# Mutational analysis of a nanobody interface on a DUF1987 domain-containing protein

## The target and its site

The target is a bacterial DUF1987 domain-containing protein; the chain studied may be only one domain of it.

Target sequence: MEPIHREATTSTPTIHFDPVQHVLQISGESYPENAIAYYAPLIDALSTYLGEPAANLTIKLNVRYLNTSSVKSLMDIFDIADEAHRRGQTVEVYWYHDIDDDRSLQIAEEFSEDLTLPFHTEALSNGNTV

The binder is a nanobody, numbered here sequentially along the chain rather than by an antibody scheme.

Starting nanobody sequence: QVQLQESGGGLVQAGGSLRLSCAGSGRTSDIFRYAWFRQAPGKEREFVSSINWISGSAVYRDSVKGRFTIARDNAANAVYLQMNSLKPEDTAVYYCAAREFGSGDYYWGQGTQVTVSS

Predicted complex (target, then binder):
């Protein structure tokens, strides 16, 4: 499976998907004009990758802003991950947020409310990244 | 900005069923989650169930799981709580609540009384 690497733009996040290292990283802000088209390749790749019963995944997020359409796309990503977790695959989420901004934490709590996979929130104080 | 109107409360015998309704009006287009809470006399308000308005995924407190079902009707902008196998300890005022994505604050209805007699 080919990795996905997307550099951030003004309106889209950095995305790194590495199927060899079993990690998906998303960081920055997301308000693309067409979130469905922007996220479709990633969503298709994740569906294929986690379709393999032995596949594991760690999802790492450092997201500060999401428009409504990006929220829906990220819900789809988390649902794919959660379904794999319910099938017995090792899938977990780490959500990183700045220590002094509760809005990102509230966003994480909103997503985690419907999920069964391990979902961890971690405050960043010194600009640490994943 | 968002108004919530509950209905369907009343008196019911233990083991009976009741269906609560919550109609939302006003600026409801940004609501991401609806929830039911309840408060018995002298107790703290407690979570009962919630539903993600977009996906339809539901969450339940353990003590009602298997007995209560939350449902949505997007076209009617309404949320329901079907309560089966009711027990006297389910007696409370039931509140409909709603919140926008990422908000820490709920909009609240006025509440509807549910009384379960033994």
């Amino acid at each position: 499976m080919e990795p996905i690497h997307r550099e951030a733009t003004t309106s889209t996040p950095t995305i790194h998907f590495d199927p060899v290292q079993h990690v998906l990283q998303i960081s920055g802000e997301s308000y693309p004009e067409n979130a469905i088209a922007y996220y479709a390749p990633l969503i298709d790749a994740l569906s294929t990758y986690l379709g393999e019963p032995a596949a594991n995944l760690t999802i790492k997020l450092n997201v500060r802003y999401l428009n409504t359409s990006s929220v829906k796309s990220l819900m789809d990503i988390f649902d794919i991950a959660d379904e794999a977790h319910r099938r017995g695959q090792t899938v977990e989420v780490y959500w990183y947020h700045d220590i002094d901004d509760d809005r990102s934490l509230q966003i994480a709590e909103e997503f985690s409310e419907d999920l069964t996979l391990p979902f961890h929130t971690e405050a960043l104080s010194n600009g640490n990244t994943v | 900005q968002v108004q919530l109107q509950e209905s369907g409360g009343g008196l019911v015998q233990a083991g009976g069923s009741l269906r609560l309704s919550c109609a939302g009006s006003g600026r409801t287009s940004d609501i991401f989650r609806y929830a039911w809470f309840r408060q018995a006399p002298g107790k703290e308000r407690e979570f009962v169930s919630s539903i993600n308005w977009i996906s339809g995924s539901a969450v339940y407190r353990d003590s009602v799981k298997g007995r209560f079902t939350i449902a949505r009707d997007n076209a009617a902008n309404a949320v329901y709580l079907q309560m089966n196998s009711l027990k006297p300890e389910d007696t409370a005022v039931y509140y409909c609540a709603a919140r926008e994505f990422g908000s820490g604050d709920y909009y609240w209805g006025q509440g509807t009384q549910v009384t379960v007699s033994s």

The site is a helical surface of the target. In the starting model, Phe32 and Arg33 of CDR1, Asn52, Ile54 and Ser57 of CDR2, and Arg99, Phe101 and Gly102 of CDR3 meet it. On the target, Val71, Met75, Ile107 and Phe111 supply apolar surface, while Glu110, Glu113 and Asp114 supply negative charge.

All structures and effects described here are computed, and none has been tested at the bench. Each variant is compared with the working design, which is the best-ranked sequence at that point.

## The CDR1 and CDR2 face

The first variant carries the mutation Ser50Asn in CDR2, which is predicted to be advantageous. Ser50 makes only marginal contact with target Glu113, whereas Asn50 hydrogen-bonds to it. The longer, polar amide side chain probably suits this acidic neighbour better. Asn50 enters the working design.

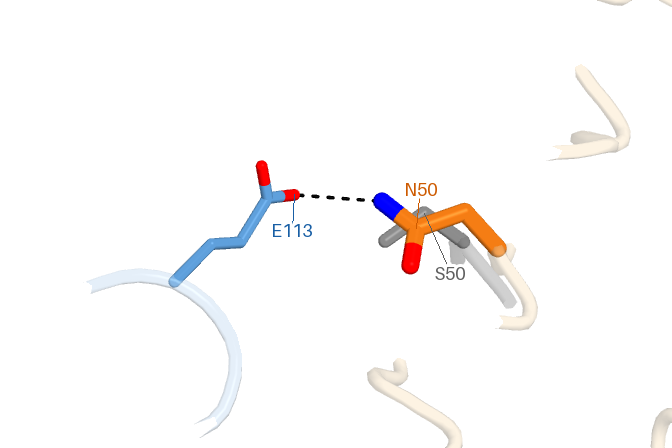
Close-up of Ser50Asn, with target Glu113 drawn; the old side chain is gray, the new one orange and the target blue. The close-ups each come from a single predicted structure, whose polar contacts are dashed; only those that persist from model to model count as bonds in the text.

The next variant replaces Phe32 of CDR1 with leucine. The mutation is predicted to be severely damaging, and Phe32 stays. Phe32 lies against target Met75 and Glu110. The model gives no reliable placement for the variant, so its contacts cannot be compared; the loss of the aromatic ring and its larger surface is one plausible reason.

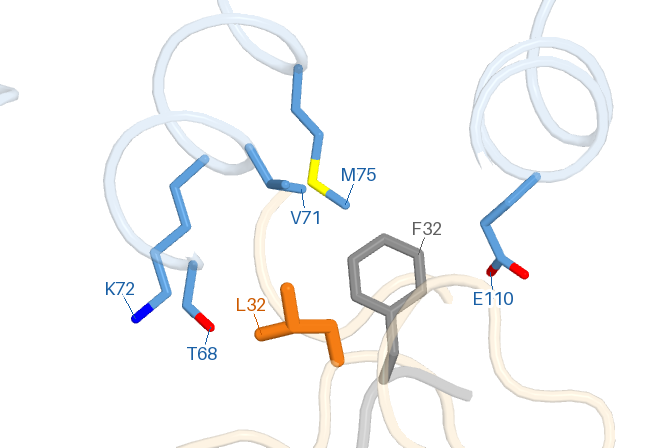
Close-up of Phe32Leu, with target Thr68, Val71, Lys72, Met75 and Glu110 drawn.

Ser57Lys, in CDR2, follows. Predicted binding is stronger, and the mutation is kept. Ser57 touches only Asp114 of the target; Lys57 retains that contact and adds a salt bridge with Asp79. Arg33 and Arg99 both lose salt bridges with Glu113 in this model, yet the variant still ranks higher. A positive charge between two acidic residues is a likely reason.

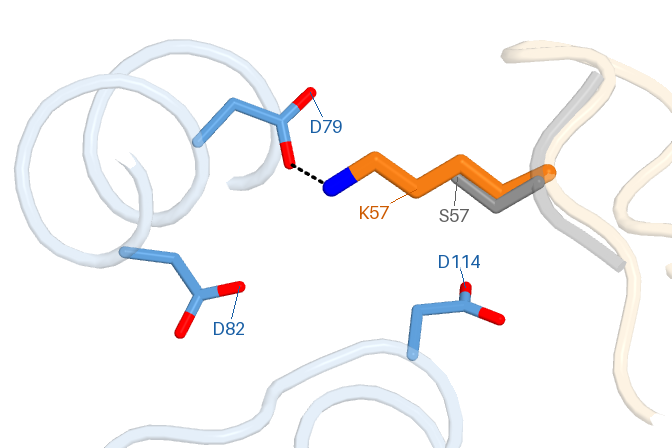
Close-up of Ser57Lys, with target Asp79, Asp82 and Asp114 drawn.

A double variant combines Phe32Asn in CDR1 with Ser103Asp in CDR3. Together the mutations are predicted to be severely damaging, and neither is adopted. Phe32 covers Met75 and Glu110, and Ser103 sits at the edge of contact with Glu110. The variant has no trustworthy modelled pose. Asparagine offers little apolar surface and Asp103 brings negative charge towards Glu110, so either could contribute; the pair does not separate them.

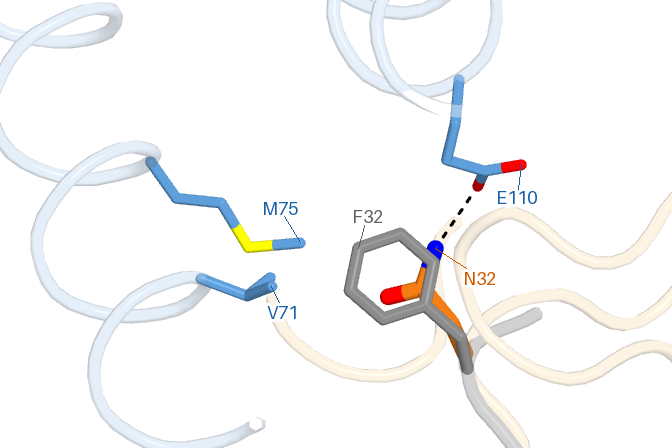
Close-up of Phe32Asn, with target Val71, Met75 and Glu110 drawn.

## The aromatic contact of CDR3

Phe101Leu changes the residue that, in the working design, lies against target Val71, Ile107, Glu110 and Phe111 while its backbone hydrogen-bonds to Arg103. Predicted binding is much weaker, and Phe101 is retained. Leu101 still touches Val71, Ile107 and Glu110, but loses Phe111 and the bond to Arg103. The backbone bond from Gly102 to Glu110 also disappears. Arg33 and Arg99 regain salt bridges with Glu113, and Phe32 reaches Phe111, without rescuing the ranking. The smaller, non-aromatic side chain probably fills this site less well.

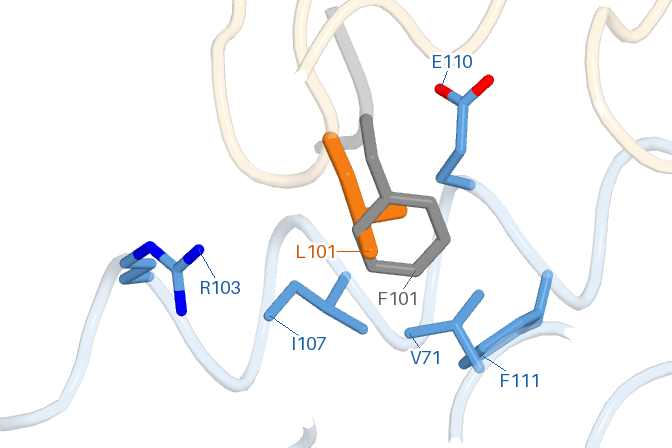
Close-up of Phe101Leu, with target Val71, Arg103, Ile107, Glu110 and Phe111 drawn.

Ser55Leu in CDR2 and Phe101Tyr in CDR3 are then tested together. The combination is predicted to be severely damaging, so the working design is unchanged. Leu55 gains a firmer contact with target Met75. Tyr101, however, keeps only Val71 and Ile107, losing Glu110, Phe111 and the backbone bond to Arg103. Arg33 also loses its hydrogen bond to the backbone of Glu110, and Lys57 its contact with Asp114. The added hydroxyl may be unwelcome in apolar surroundings, but the share due to each mutation is unresolved.

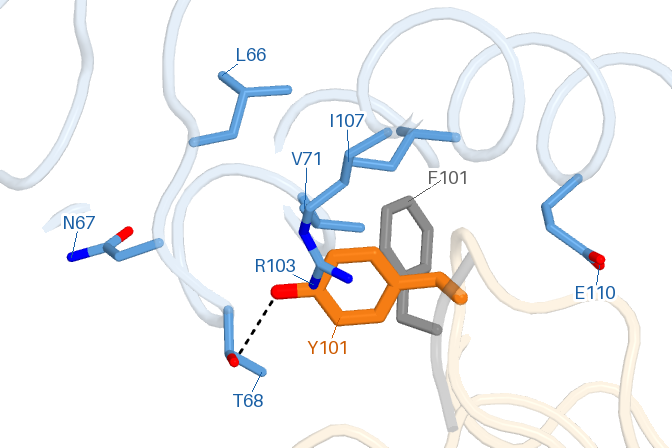
Close-up of Phe101Tyr, with target Leu66, Asn67, Thr68, Val71, Arg103, Ile107 and Glu110 drawn.

## Polar residues facing Glu110 and Asp114

Arg33Lys, in CDR1, preserves the positive charge but is predicted to be severely damaging; Arg33 remains. In the working design, this arginine forms salt bridges with target Glu110 and Asp114, hydrogen-bonds to the backbone of Glu110 and rests against Glu113. No dependable pose is available for Lys33. Lysine has fewer hydrogen-bonding groups than arginine, which may leave it unable to serve so many partners.

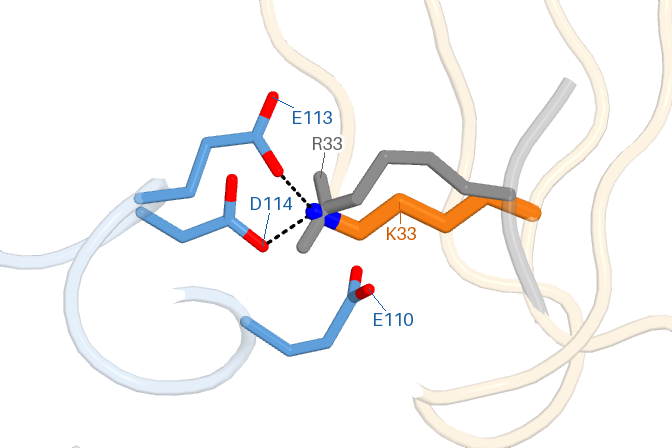
Close-up of Arg33Lys, with target Glu110, Glu113 and Asp114 drawn.

In CDR2, Asn52Glu is likewise predicted to be severely damaging, and the working design keeps Asn52. The neutral asparagine hydrogen-bonds to target Asp114. The pose of the glutamate variant is too uncertain to interpret, but repulsion between two negative side chains is a reasonable inference.

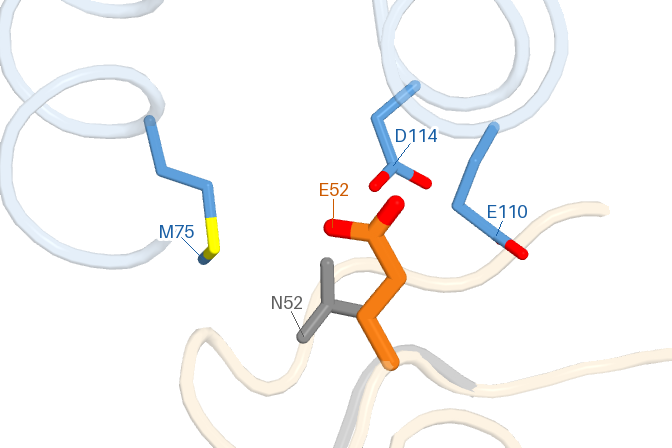
Close-up of Asn52Glu, laid onto the earlier design's pose, with target Met75, Glu110 and Asp114 drawn.

## Position 101 and the CDR2 edge

Phe101Trp enlarges the aromatic side chain in CDR3. Predicted binding is much weaker, and the mutation is not carried forward. Phe101 still has its contacts with target Val71, Ile107, Glu110 and Phe111 in the working design; Trp101 has no firmly modelled position. Tryptophan may simply be too large here.

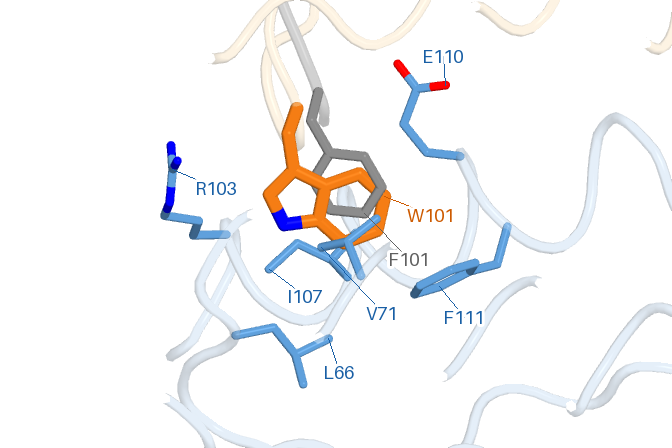
Close-up of Phe101Trp, with target Leu66, Val71, Arg103, Ile107, Glu110 and Phe111 drawn.

Lys57Ala removes the charged side chain now present in CDR2. It is predicted to be damaging, though less so than the changes at Phe101, and Lys57 stays. Ala57 still touches target Asp114 but loses the salt bridge with Asp79. Arg33 and Arg99 recover salt bridges with Glu113, which evidently does not compensate in the prediction. The result supports a useful role for positive charge at this position.

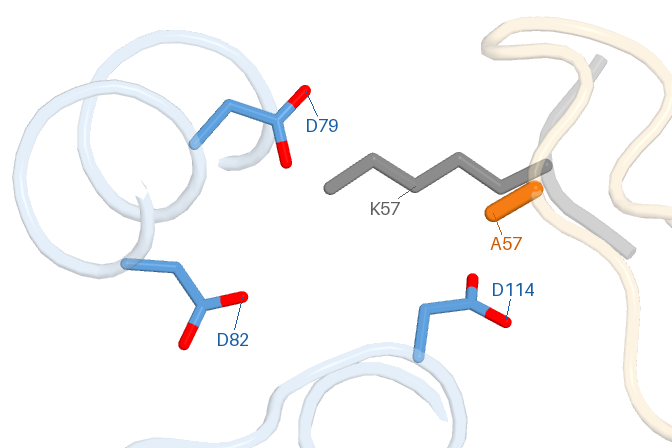
Close-up of Lys57Ala, with target Asp79, Asp82 and Asp114 drawn.

## The tip of CDR3

Gly102Leu is predicted to be severely damaging, and Gly102 is retained. The glycine's backbone hydrogen-bonds to target Glu110. Leu102 loses that bond, although its side chain lies against Gln106, Ile107 and Glu110. Salt bridges also appear from Arg33 to Glu113 and from Lys57 to Asp82. The added bulk may prevent the backbone from keeping its place.

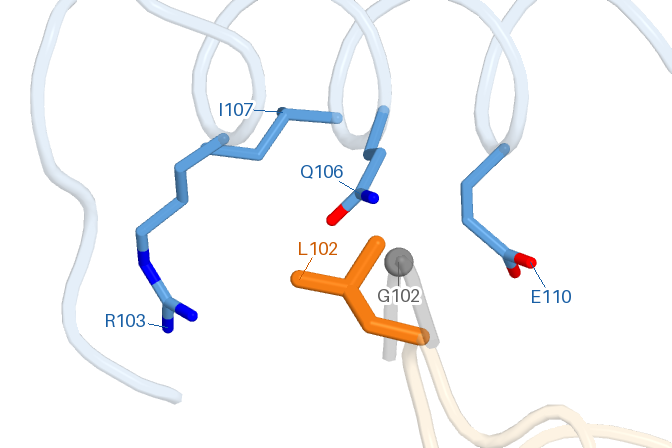
Close-up of Gly102Leu, with target Arg103, Gln106, Ile107 and Glu110 drawn.

The following variant pairs Arg99Lys with Gly104Arg, both in CDR3. Predicted binding is stronger, and both mutations enter the working design. Lys99 maintains the salt bridge with target Glu110. Gly104 has no stable target contact, whereas Arg104 forms salt bridges with Asp102 and Glu109 and lies against Gln106. These new charge pairs are the likelier source of the gain, but this variant alone cannot apportion it.

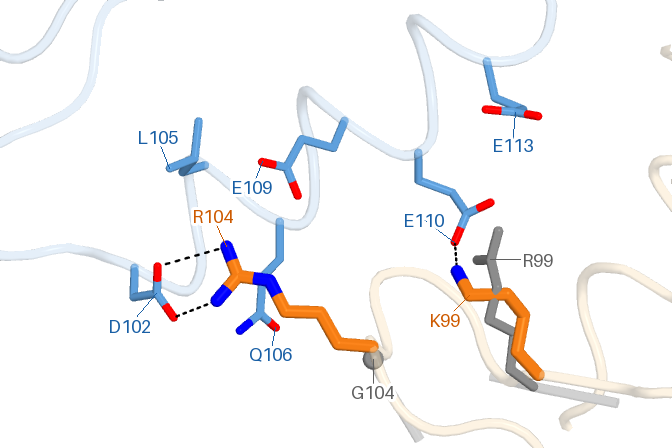
Close-up of Gly104Arg and Arg99Lys, with target Asp102, Leu105, Gln106, Glu109, Glu110 and Glu113 drawn.

Arg104Gly reverses one of those mutations while leaving Lys99 in place. It is predicted to be damaging, so Arg104 remains. Gly104 loses the contacts with target Asp102, Glu109 and Gln106, and Val59 of CDR2 no longer touches Glu113. The comparison indicates that Arg104 is favourable when Lys99 is present, probably through its charge.

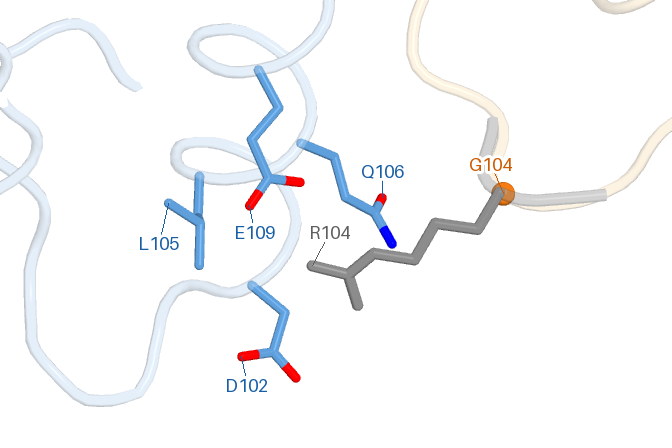
Close-up of Arg104Gly, with target Asp102, Leu105, Gln106 and Glu109 drawn.

## CDR1 and CDR3 around Glu110

Phe32Leu is examined again, now in the updated working design. Predicted binding is again much weaker, and Phe32 stays. This time a pose can be described: Leu32 leaves target Met75 and Glu110 for Thr68 and Val71. Asp30 gains a hydrogen bond to Thr68, and Lys57 one to the backbone of Asp114. Against this, Arg33 loses its bond to the backbone of Glu110, and both Asn50 and Val59 lose Glu113. A smaller side chain without an aromatic ring seems unable to hold the original arrangement.

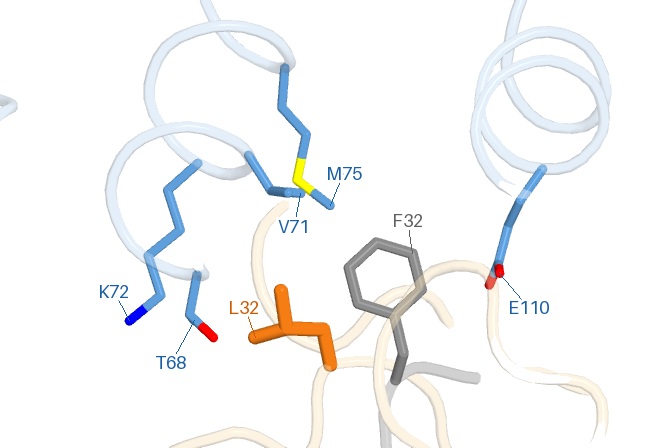
Close-up of Phe32Leu in the updated design, with target Thr68, Val71, Lys72, Met75 and Glu110 drawn.

Lys99Asn, in CDR3, is predicted to be severely damaging, leaving Lys99 in place. Lys99 forms a salt bridge with target Glu110; asparagine is neutral and cannot. The variant's pose is not dependable, but the missing charge offers a simple explanation.

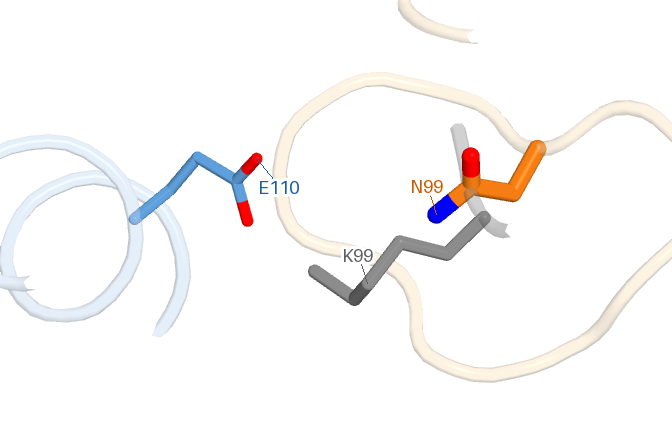
Close-up of Lys99Asn, with target Glu110 drawn.

## The final design and what the target favours

The best-ranked design carries Ser50Asn, Ser57Lys, Arg99Lys and Gly104Arg, and its predicted binding is much stronger than that of the starting nanobody.

Final nanobody sequence: QVQLQESGGGLVQAGGSLRLSCAGSGRTSDIFRYAWFRQAPGKEREFVSNINWISGKAVYRDSVKGRFTIARDNAANAVYLQMNSLKPEDTAVYYCAAKEFGSRDYYWGQGTQVTVSS

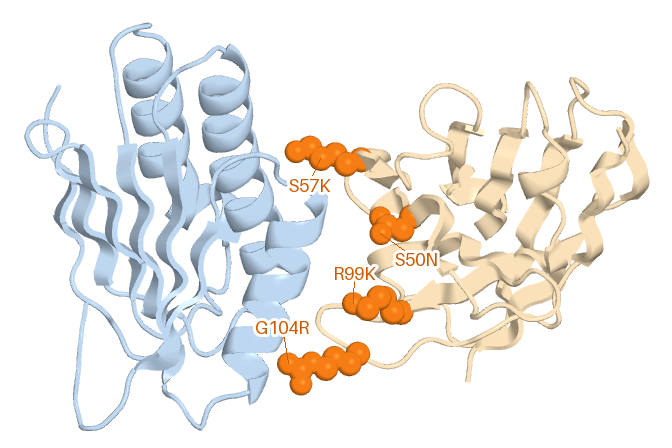
The whole final complex, with the target pale blue, the binder pale orange and the side chains that differ from the start shown as orange spheres.

The predictions favour a binder that joins a compact aromatic core to well-placed polar and positive side chains. Phenylalanine is preferred at position 32, against target Met75 and Glu110, and leucine is a poor substitute in both designs tested. At position 101, beside Val71, Ile107 and Phe111, phenylalanine also ranks best: leucine and tryptophan are each predicted to be damaging, while tyrosine is tested only alongside Ser55Leu.

Around this core, the target's acidic residues favour positive charge. Lysine at position 57 faces Asp79 and Asp114, and arginine at position 104 faces Asp102 and Glu109. Position 99 also appears to need a positive residue for Glu110, but whether lysine improves on arginine there is unresolved. At position 33, charge alone is not enough, since lysine fails to replace arginine.

Neutral asparagine is favoured at position 50, near Glu113, and at position 52, near Asp114. Glycine is favoured at position 102, where the backbone meets Glu110. The predictions advise against negative charge at position 52, bulk at position 102, and resizing the side chain at position 101. Asp103 remains a suspect only, because it is tested together with Phe32Asn.